# Side-chain replacements in a minibinder for an Ignicoccus AsnC-family regulator

The site considered here, on an AsnC-family transcriptional regulator from Ignicoccus, poses a problem of mixed chemistry. Its helices and loops present hydrophobic side chains among arginines and lysines, so a binder must cover nonpolar surface while accommodating the positive charges beside it. All structures and binding effects described here are predicted by computation, and none has been measured.

The target sequence, possibly one domain of the protein, is: MRGHKDLDELDYKILSLLMENARKGVREIARELNVSPATVHNRLKKMLSKGIIKGFVPLMDFSVLGYQVTAIIMLSVEGSKLKELEEELKNIKNVIAIYDITGDYDVLLIAKFKDVKALDFFVKDLLERKEIKKSVTHIAFNVVKEDFRVPL

The starting binder, of 72 residues, is: MDLFLRKLARSMTREQVRQVIEALERIEDAFDEAHLEKYGYDDDDALFGWMQTMAELVRIKNIFEDVYEEKA

Co-folded model of the target and the binder:
């Protein structure tokens, strides 16, 4: 089994083709994998319905769009308030990833800003929250790789 | 929109949340049937549009499913 109980080898092959080109058509996938178009369509429906495929967006170079600053922000948060804070942070569009982490900090954020001034305002606004005990902010010198695909 | 939908679901009874989930599932099926009737397997742009809409419907359903489990 390749990780998910409801996914078989054919499902993983379909996903691999879509990772290379999400606009690849049902007939082309069916031809490449030697199955019927109905089979491919039904597998796509299953994977969408189960939330395995969560959506479709273009891959973009955010630095060209003016997002020159990538920040890595770790927060130490009062335990009784952690879930509430996480729910609020999920709605901030500049925050592209949020992780519950182990160690001295509870939450790690990856966020994008147009400049350091915008980052500074964000961090200072965030630190006004009483539930945040401490924070550490790192600014990435370069984004060497940022790719949310994994081998299948 | 996700925060708004989550607050809405929390204001409902567990049975009402379940009924919304089931309605969304019926919409998913009806949408798939309508797509196949109109386009079959022959239109790559229509397929992509169908996948985008299905992903959005499931995303909304997952919000309600999360709240349904909270109310257990």

The binder meets the site mainly through its second and third helices and the loop between them. Each round makes one or two replacements in the parent, meaning the best design so far, and is compared with it.

1. Val58Ala with Asn62His is expected to improve binding. In the third helix, alanine still rests against target Ser49, as valine did. Asn62 had no lasting contact, whereas histidine lies against target Arg2 and Lys50 and hydrogen-bonds to Arg2 and the Ser49 backbone. Binder Glu28 and Lys61 also gain hydrogen bonds to that serine, and binder Met54 reaches target Lys45. The smaller alanine may let the helix settle closer, but the two contributions cannot be separated. Both are carried forward.

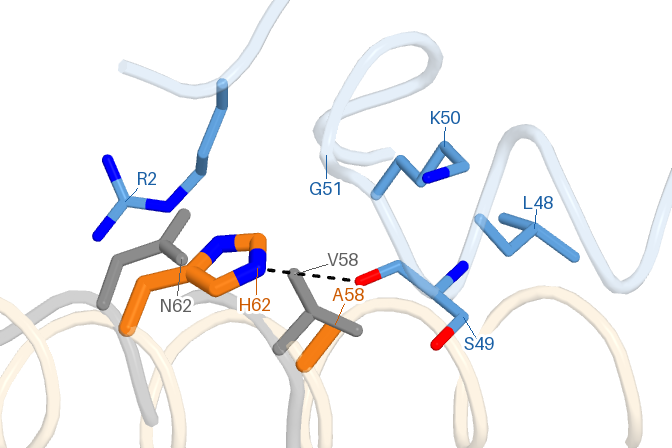
Val58Ala and Asn62His near target Arg2, Ser49 and Lys50, with old side chains in gray, new ones in orange and target residues in blue. Each close-up shows one of several predicted models, with close polar atoms joined by dashes; the text goes by what most predictions agree on, which may be fewer bonds.

2. Consider Tyr41Gly. Relative to the parent, the predicted affinity is lowered. The loop tyrosine covers target Val26, Arg27, Pro37, Ala38 and His41, while glycine only grazes Val26 and His41. Binder Phe48 and Met51 also lose some packing, and binder Asp45 its salt bridge to target Arg23. A new bridge from binder Arg10 to target Glu87 does not compensate. The ring probably both buries surface and steadies the loop, and the parent keeps it.

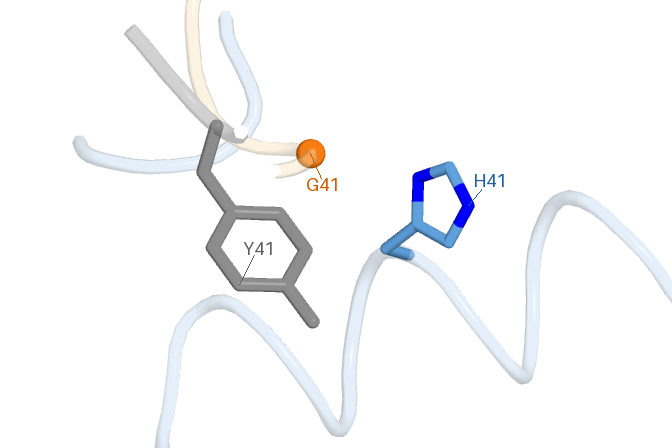
Tyr41Gly beside target His41, with the old binder laid onto the new pose.

3. The Ala55Asn and His62Glu replacements together reduce computed affinity for the target. Both lie in the third helix. Asparagine turns a marginal contact into a hydrogen bond with the target's Ile53 backbone, and glutamate trades the histidine's contacts for a salt bridge with target Lys54. Meanwhile binder Phe48 loses target Phe56, and binder Met51 loses target Leu44. The polar gains seem not to repay the lost packing, and neither replacement is kept.

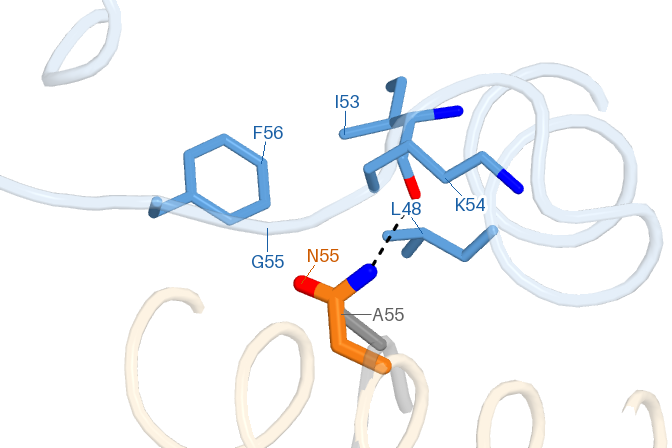
Ala55Asn with target Leu48, Ile53, Lys54, Gly55 and Phe56.

4. Relative to the parent, Ile63Val seems in the model to leave complex formation unaffected. Neither side chain at this third-helix position makes steady contact with the target, so removing a methyl group presumably matters little. The parent stands.

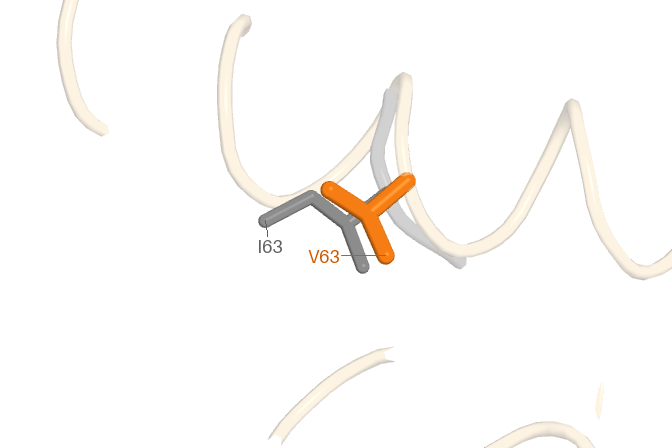
Ile63Val, with no target residue close enough to be drawn.

5. Where Leu36Lys and Phe48Val are made, predicted affinity falls sharply. In the parent, Leu36 of the second helix leans on target His41, and Phe48 of the third lies against target Ala22, Arg23 and Phe56. The variant cannot be placed reliably, so its contacts are unknown. Lysine adds positive charge near a basic surface and valine lacks the ring's reach; either could be responsible. The pair is discarded.

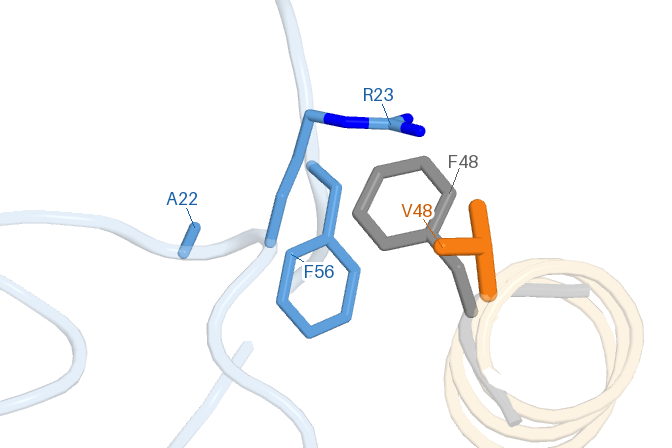
Phe48Val with target Ala22, Arg23 and Phe56.

6. Asp42Tyr with Asp66Phe renders the binder less potent at binding the target, as modelled. Tyrosine in the loop lies against target Arg27 but cannot reproduce the aspartate's salt bridge, and phenylalanine, late in the third helix, gives up a bridge to target Arg2. Binder Tyr41 also loses target Val26 and Arg27, and binder Asp45 separates from target Arg23. Removing acids plausibly suits this basic surface poorly, and the parent is retained.

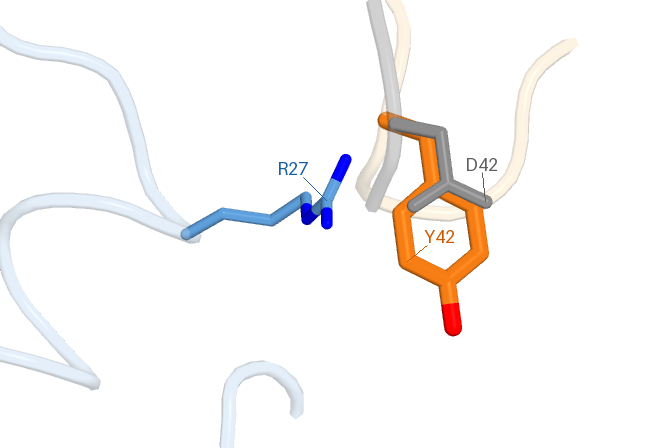
Asp42Tyr beside target Arg27.

7. Phe48Arg with Asp66Asn is expected to weaken binding. The new arginine still touches target Arg23, but sets like charges together and abandons the ring's contacts with target Ala22 and Phe56. Binder residues 65 and 66 both lose their salt bridges to target Arg2. Repulsion and lost packing are likely causes, although neither replacement is isolated. Both are dropped.

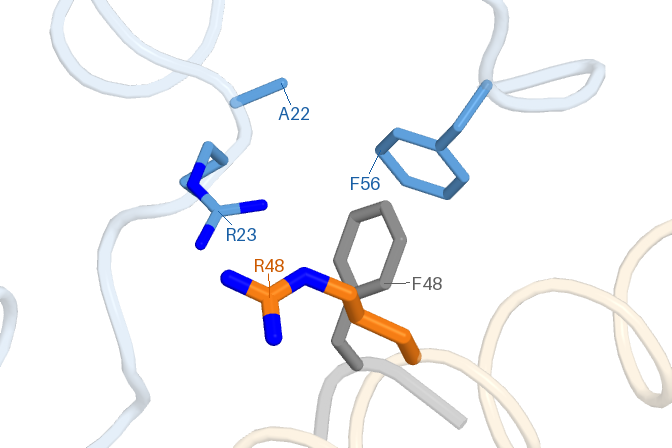
Phe48Arg with target Ala22, Arg23 and Phe56.

8. Consider Asp32Gly with Asp42Asn. The computed affinity is lower than the parent's. Asp32, in the second helix, hydrogen-bonds to target His41 and pairs with target Lys45; glycine does neither and tends to destabilize helices. Asparagine at 42 keeps a hydrogen bond to target Arg27 without the charge pairing. Binder Met54 also loses target Lys45, so the cost may extend to nearby packing. The aspartates stay.

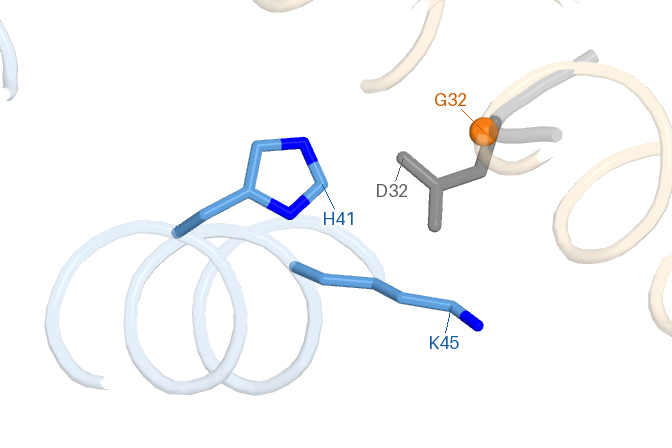
Asp32Gly with target His41 and Lys45.

9. The Asp42Glu and Met54Ile replacements reduce predicted affinity. Glutamate preserves the salt bridge to target Arg27 and lies along that side chain, while binder Tyr41 loses its own contact there. In the third helix, isoleucine retains target Leu48 but misses Lys45, which the longer methionine reaches. Binder Lys61 also loses its bond to target Ser49. Length and shape appear to matter even when chemical class is conserved, and the parent is unchanged.

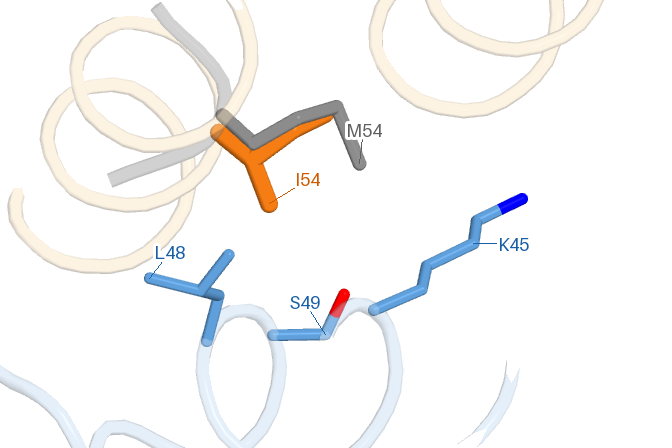
Met54Ile with target Lys45, Leu48 and Ser49.

10. Relative to the parent, Met54Ala with Asp66Gln seems in the calculation to disfavor complex formation. Like isoleucine, alanine touches target Leu48 without reaching Lys45. Glutamine makes no lasting contact, and the bridges from binder residues 65 and 66 to target Arg2 disappear. The result is consistent with a need for reach at 54, though the second replacement confounds it. Neither is adopted.

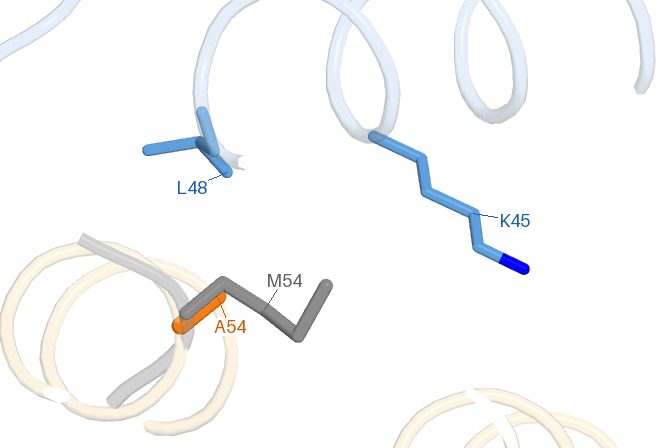
Met54Ala with target Lys45 and Leu48.

11. Where Leu36Phe and Met54Pro are made, modelled affinity drops steeply. No dependable arrangement of the complex emerges to compare with the parent, in which Leu36 meets target His41 and Met54 spans target Lys45 and Leu48. Proline lacks the amide hydrogen needed within a helix and may distort the third one, but crowding by phenylalanine cannot be excluded. The variant is set aside.

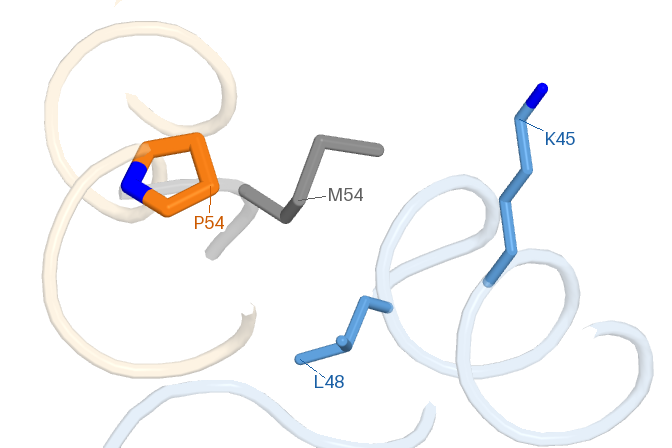
Met54Pro near target Lys45 and Leu48, with the variant laid onto the earlier design's pose.

12. Leu47Val is predicted to render the binder more potent at binding the target. Early in the third helix, leucine touches target Gly25 and Val26, whereas valine touches only Val26. Binder Arg10 gains a salt bridge to target Glu87, while binder Glu65 and Asp66 lose theirs to target Arg2, which suggests that those bridges are dispensable. The shorter side chain may fit more comfortably, though the contacts do not establish why. This variant becomes the parent.

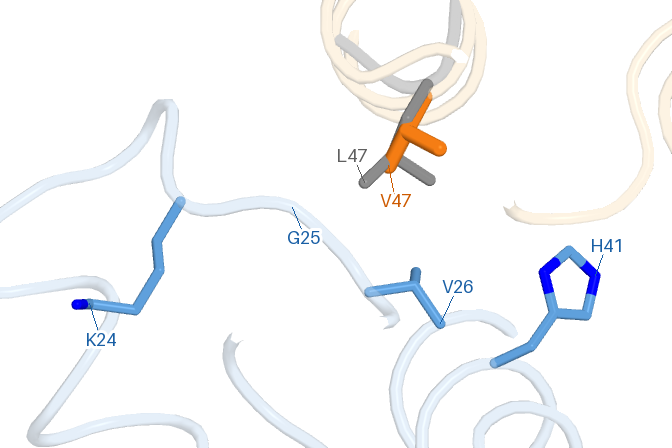
Leu47Val with target Lys24, Gly25, Val26 and His41.

13. Leu36Gly with Lys61Arg is expected to weaken binding. Glycine scarcely reaches target His41, against which leucine rested. In the third helix, arginine keeps the lysine's hydrogen bond to target Ser49 and adds one to its backbone. However, binder Glu28 loses that serine and binder Asp29 its bridge to target Lys45, suggesting a loosened second helix. The pair is not kept.

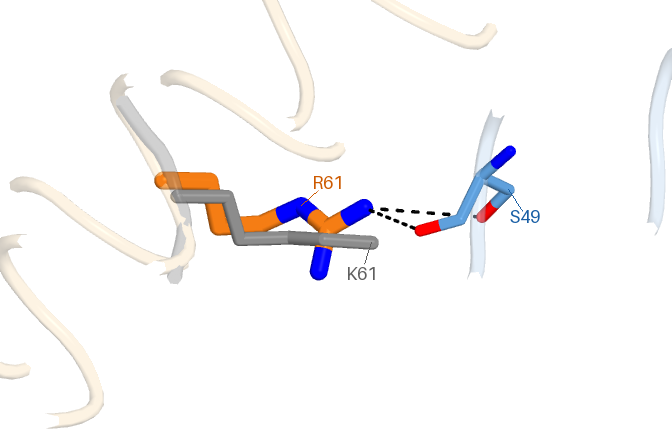
Lys61Arg beside target Ser49.

14. Consider Phe48Glu with Met51Phe. Relative to the parent, predicted affinity is greatly lowered, and the binder finds no convincing position. The original third-helix side chains both contact target Phe56, with Phe48 also covering Ala22 and Arg23, and Met51 covering Leu44 and Leu48. Glutamate could in principle pair with that arginine, but it brings charge to a largely nonpolar patch, and a rigid ring may not fit where methionine does. Both are rejected.

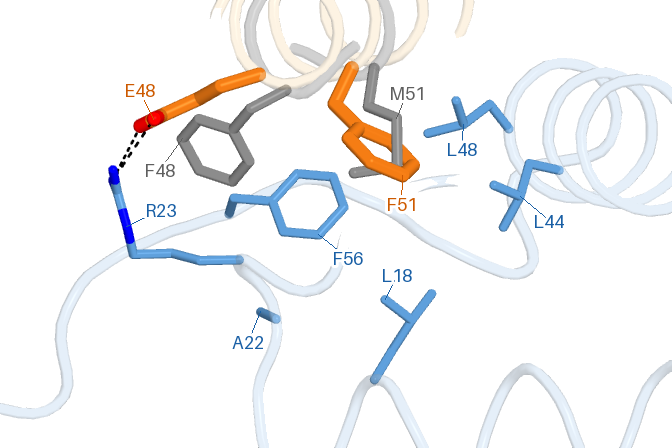
Met51Phe and Phe48Glu with target Leu18, Ala22, Arg23, Leu44, Leu48 and Phe56.

15. The Ser11Thr replacement is essentially neutral with respect to computed affinity. This first-helix position has no steady contact with the target as either residue, so the added methyl group has no evident partner. The parent keeps serine.

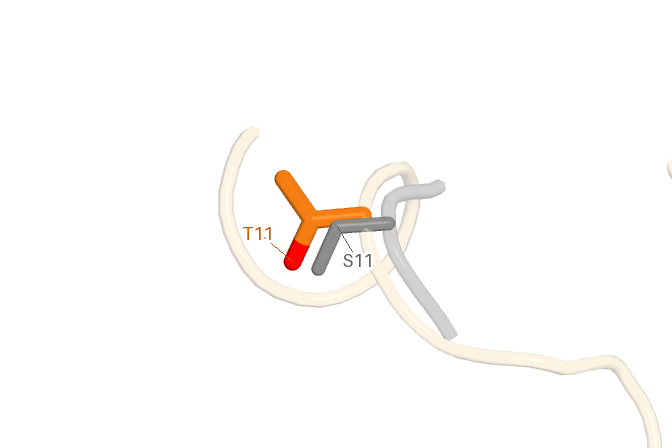
Ser11Thr, with no target residue near enough to be shown.

16. Relative to the parent, Asp32Asn with Asp42Glu seems, by prediction, to disfavor complex formation strongly. Asparagine still lies against target Lys45 but loses the salt bridge and the hydrogen bond to target His41. Binder Asp29 and Met54 also lose Lys45, and binder Leu36 leaves His41. Glutamate again preserves the bridge to target Arg27, which points to the charge at 32, although Asp42Glu also accompanied a loss in round 9. Neither is carried forward.

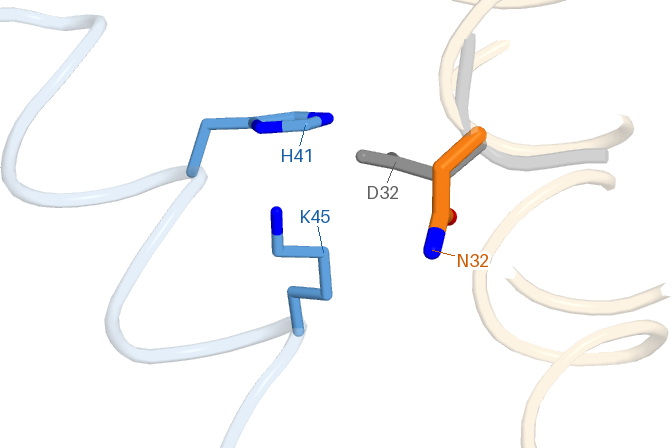
Asp32Asn with target His41 and Lys45.

17. Where Tyr41Gly is made again, now in the parent containing Val47, predicted affinity falls markedly. The loop's broad contact with target Val26, Arg27, Pro37, Ala38 and His41 shrinks to a faint touch on Arg27. Since this replacement is made alone and is unfavorable in both parents, the case for the tyrosine is particularly direct, and it remains.

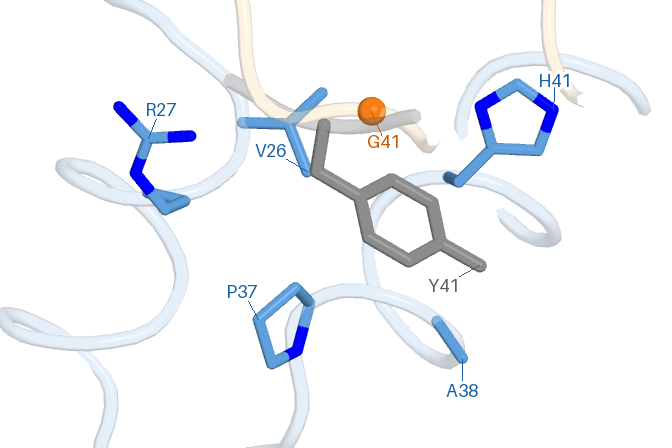
Tyr41Gly with target Val26, Arg27, Pro37, Ala38 and His41.

18. Lys7Arg with His62Asn renders the binder neither appreciably more nor less potent in the model. Position 7, in the first helix, has no steady target contact before or after. Restoring asparagine at 62 exchanges contacts with the target's Ser49 backbone and Lys50 for a hydrogen bond to its Arg2, and binder Arg10 loses target Glu87. Neither the histidine nor that bridge therefore appears essential, which hints that Ala58 mattered in round 1. The parent stands.

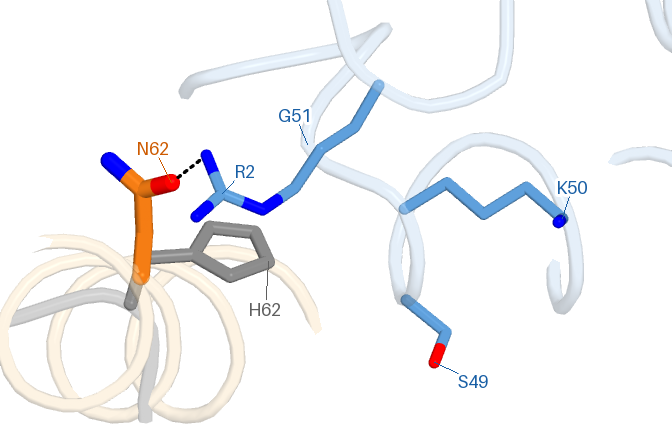
His62Asn with target Arg2, Ser49, Lys50 and Gly51.

19. Phe31His with Glu65Ile is expected to improve binding. These positions, in the second and third helices respectively, hold no steady contact with the target in either the parent or the variant, so contacts do not explain the gain. An effect on the binder's own conformation is possible. Both replacements are carried forward.

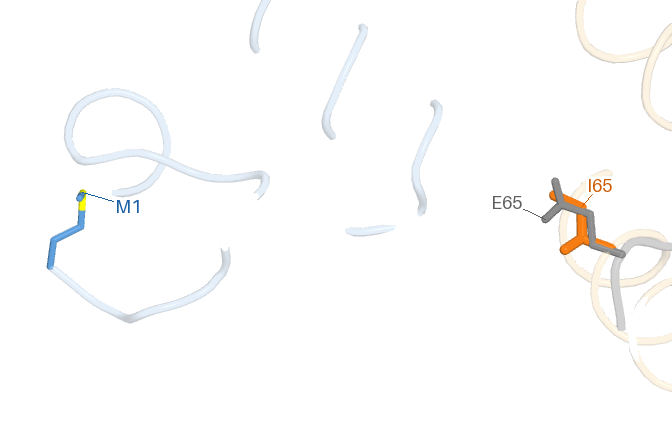
Glu65Ile near target Met1.

The design from round 19 is the best overall, combining Phe31His, Leu47Val, Val58Ala, Asn62His and Glu65Ile. Its interface is confidently modelled, and its predicted binding is far better than that of the starting design.

Its sequence is: MDLFLRKLARSMTREQVRQVIEALERIEDAHDEAHLEKYGYDDDDAVFGWMQTMAELARIKHIFIDVYEEKA

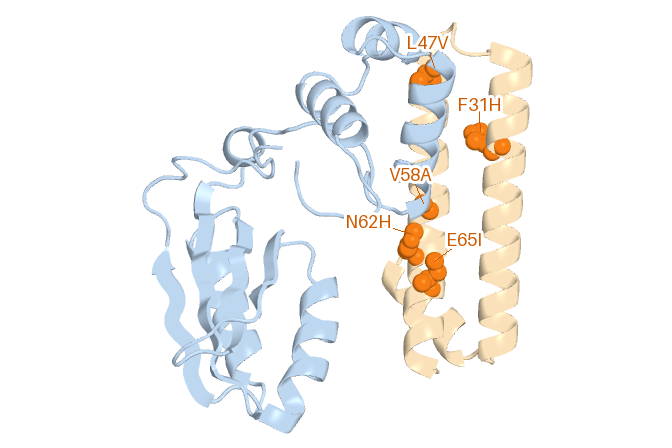
The whole final complex, with the target in pale blue, the binder in pale orange and side chains that differ from the start as orange spheres.

For this target, the predictions favor a hydrophobic center flanked by acids. The binder's Tyr41 supplies a broad ring over the target surface from Val26 to His41. Binder Phe48 and Met51 cover the patch around target Phe56, the long, flexible Met54 spans target Lys45 and Leu48, and Leu36 rests on target His41. Binder Trp50 lies across target His41, Leu44, Lys45 and Leu48, although it is never varied. Around these, binder Asp29 and Asp32 pair with target Lys45, Asp42 with target Arg27, and Asp45 with target Arg23. Compact side chains suit binder position 47 and probably 58, while binder Glu28 and Lys61 provide hydrogen bonds to target Ser49.

The predictions disfavor removing the ring at binder position 41. On the less direct evidence of paired replacements, they also disfavor neutralizing Asp32 or altering Asp42, placing charge at 48, shortening Met54, and putting glycine or proline into the contacting helices. Peripheral salt bridges to target Arg2 and Glu87 appear optional, and an added polar contact seems a poor exchange for central packing.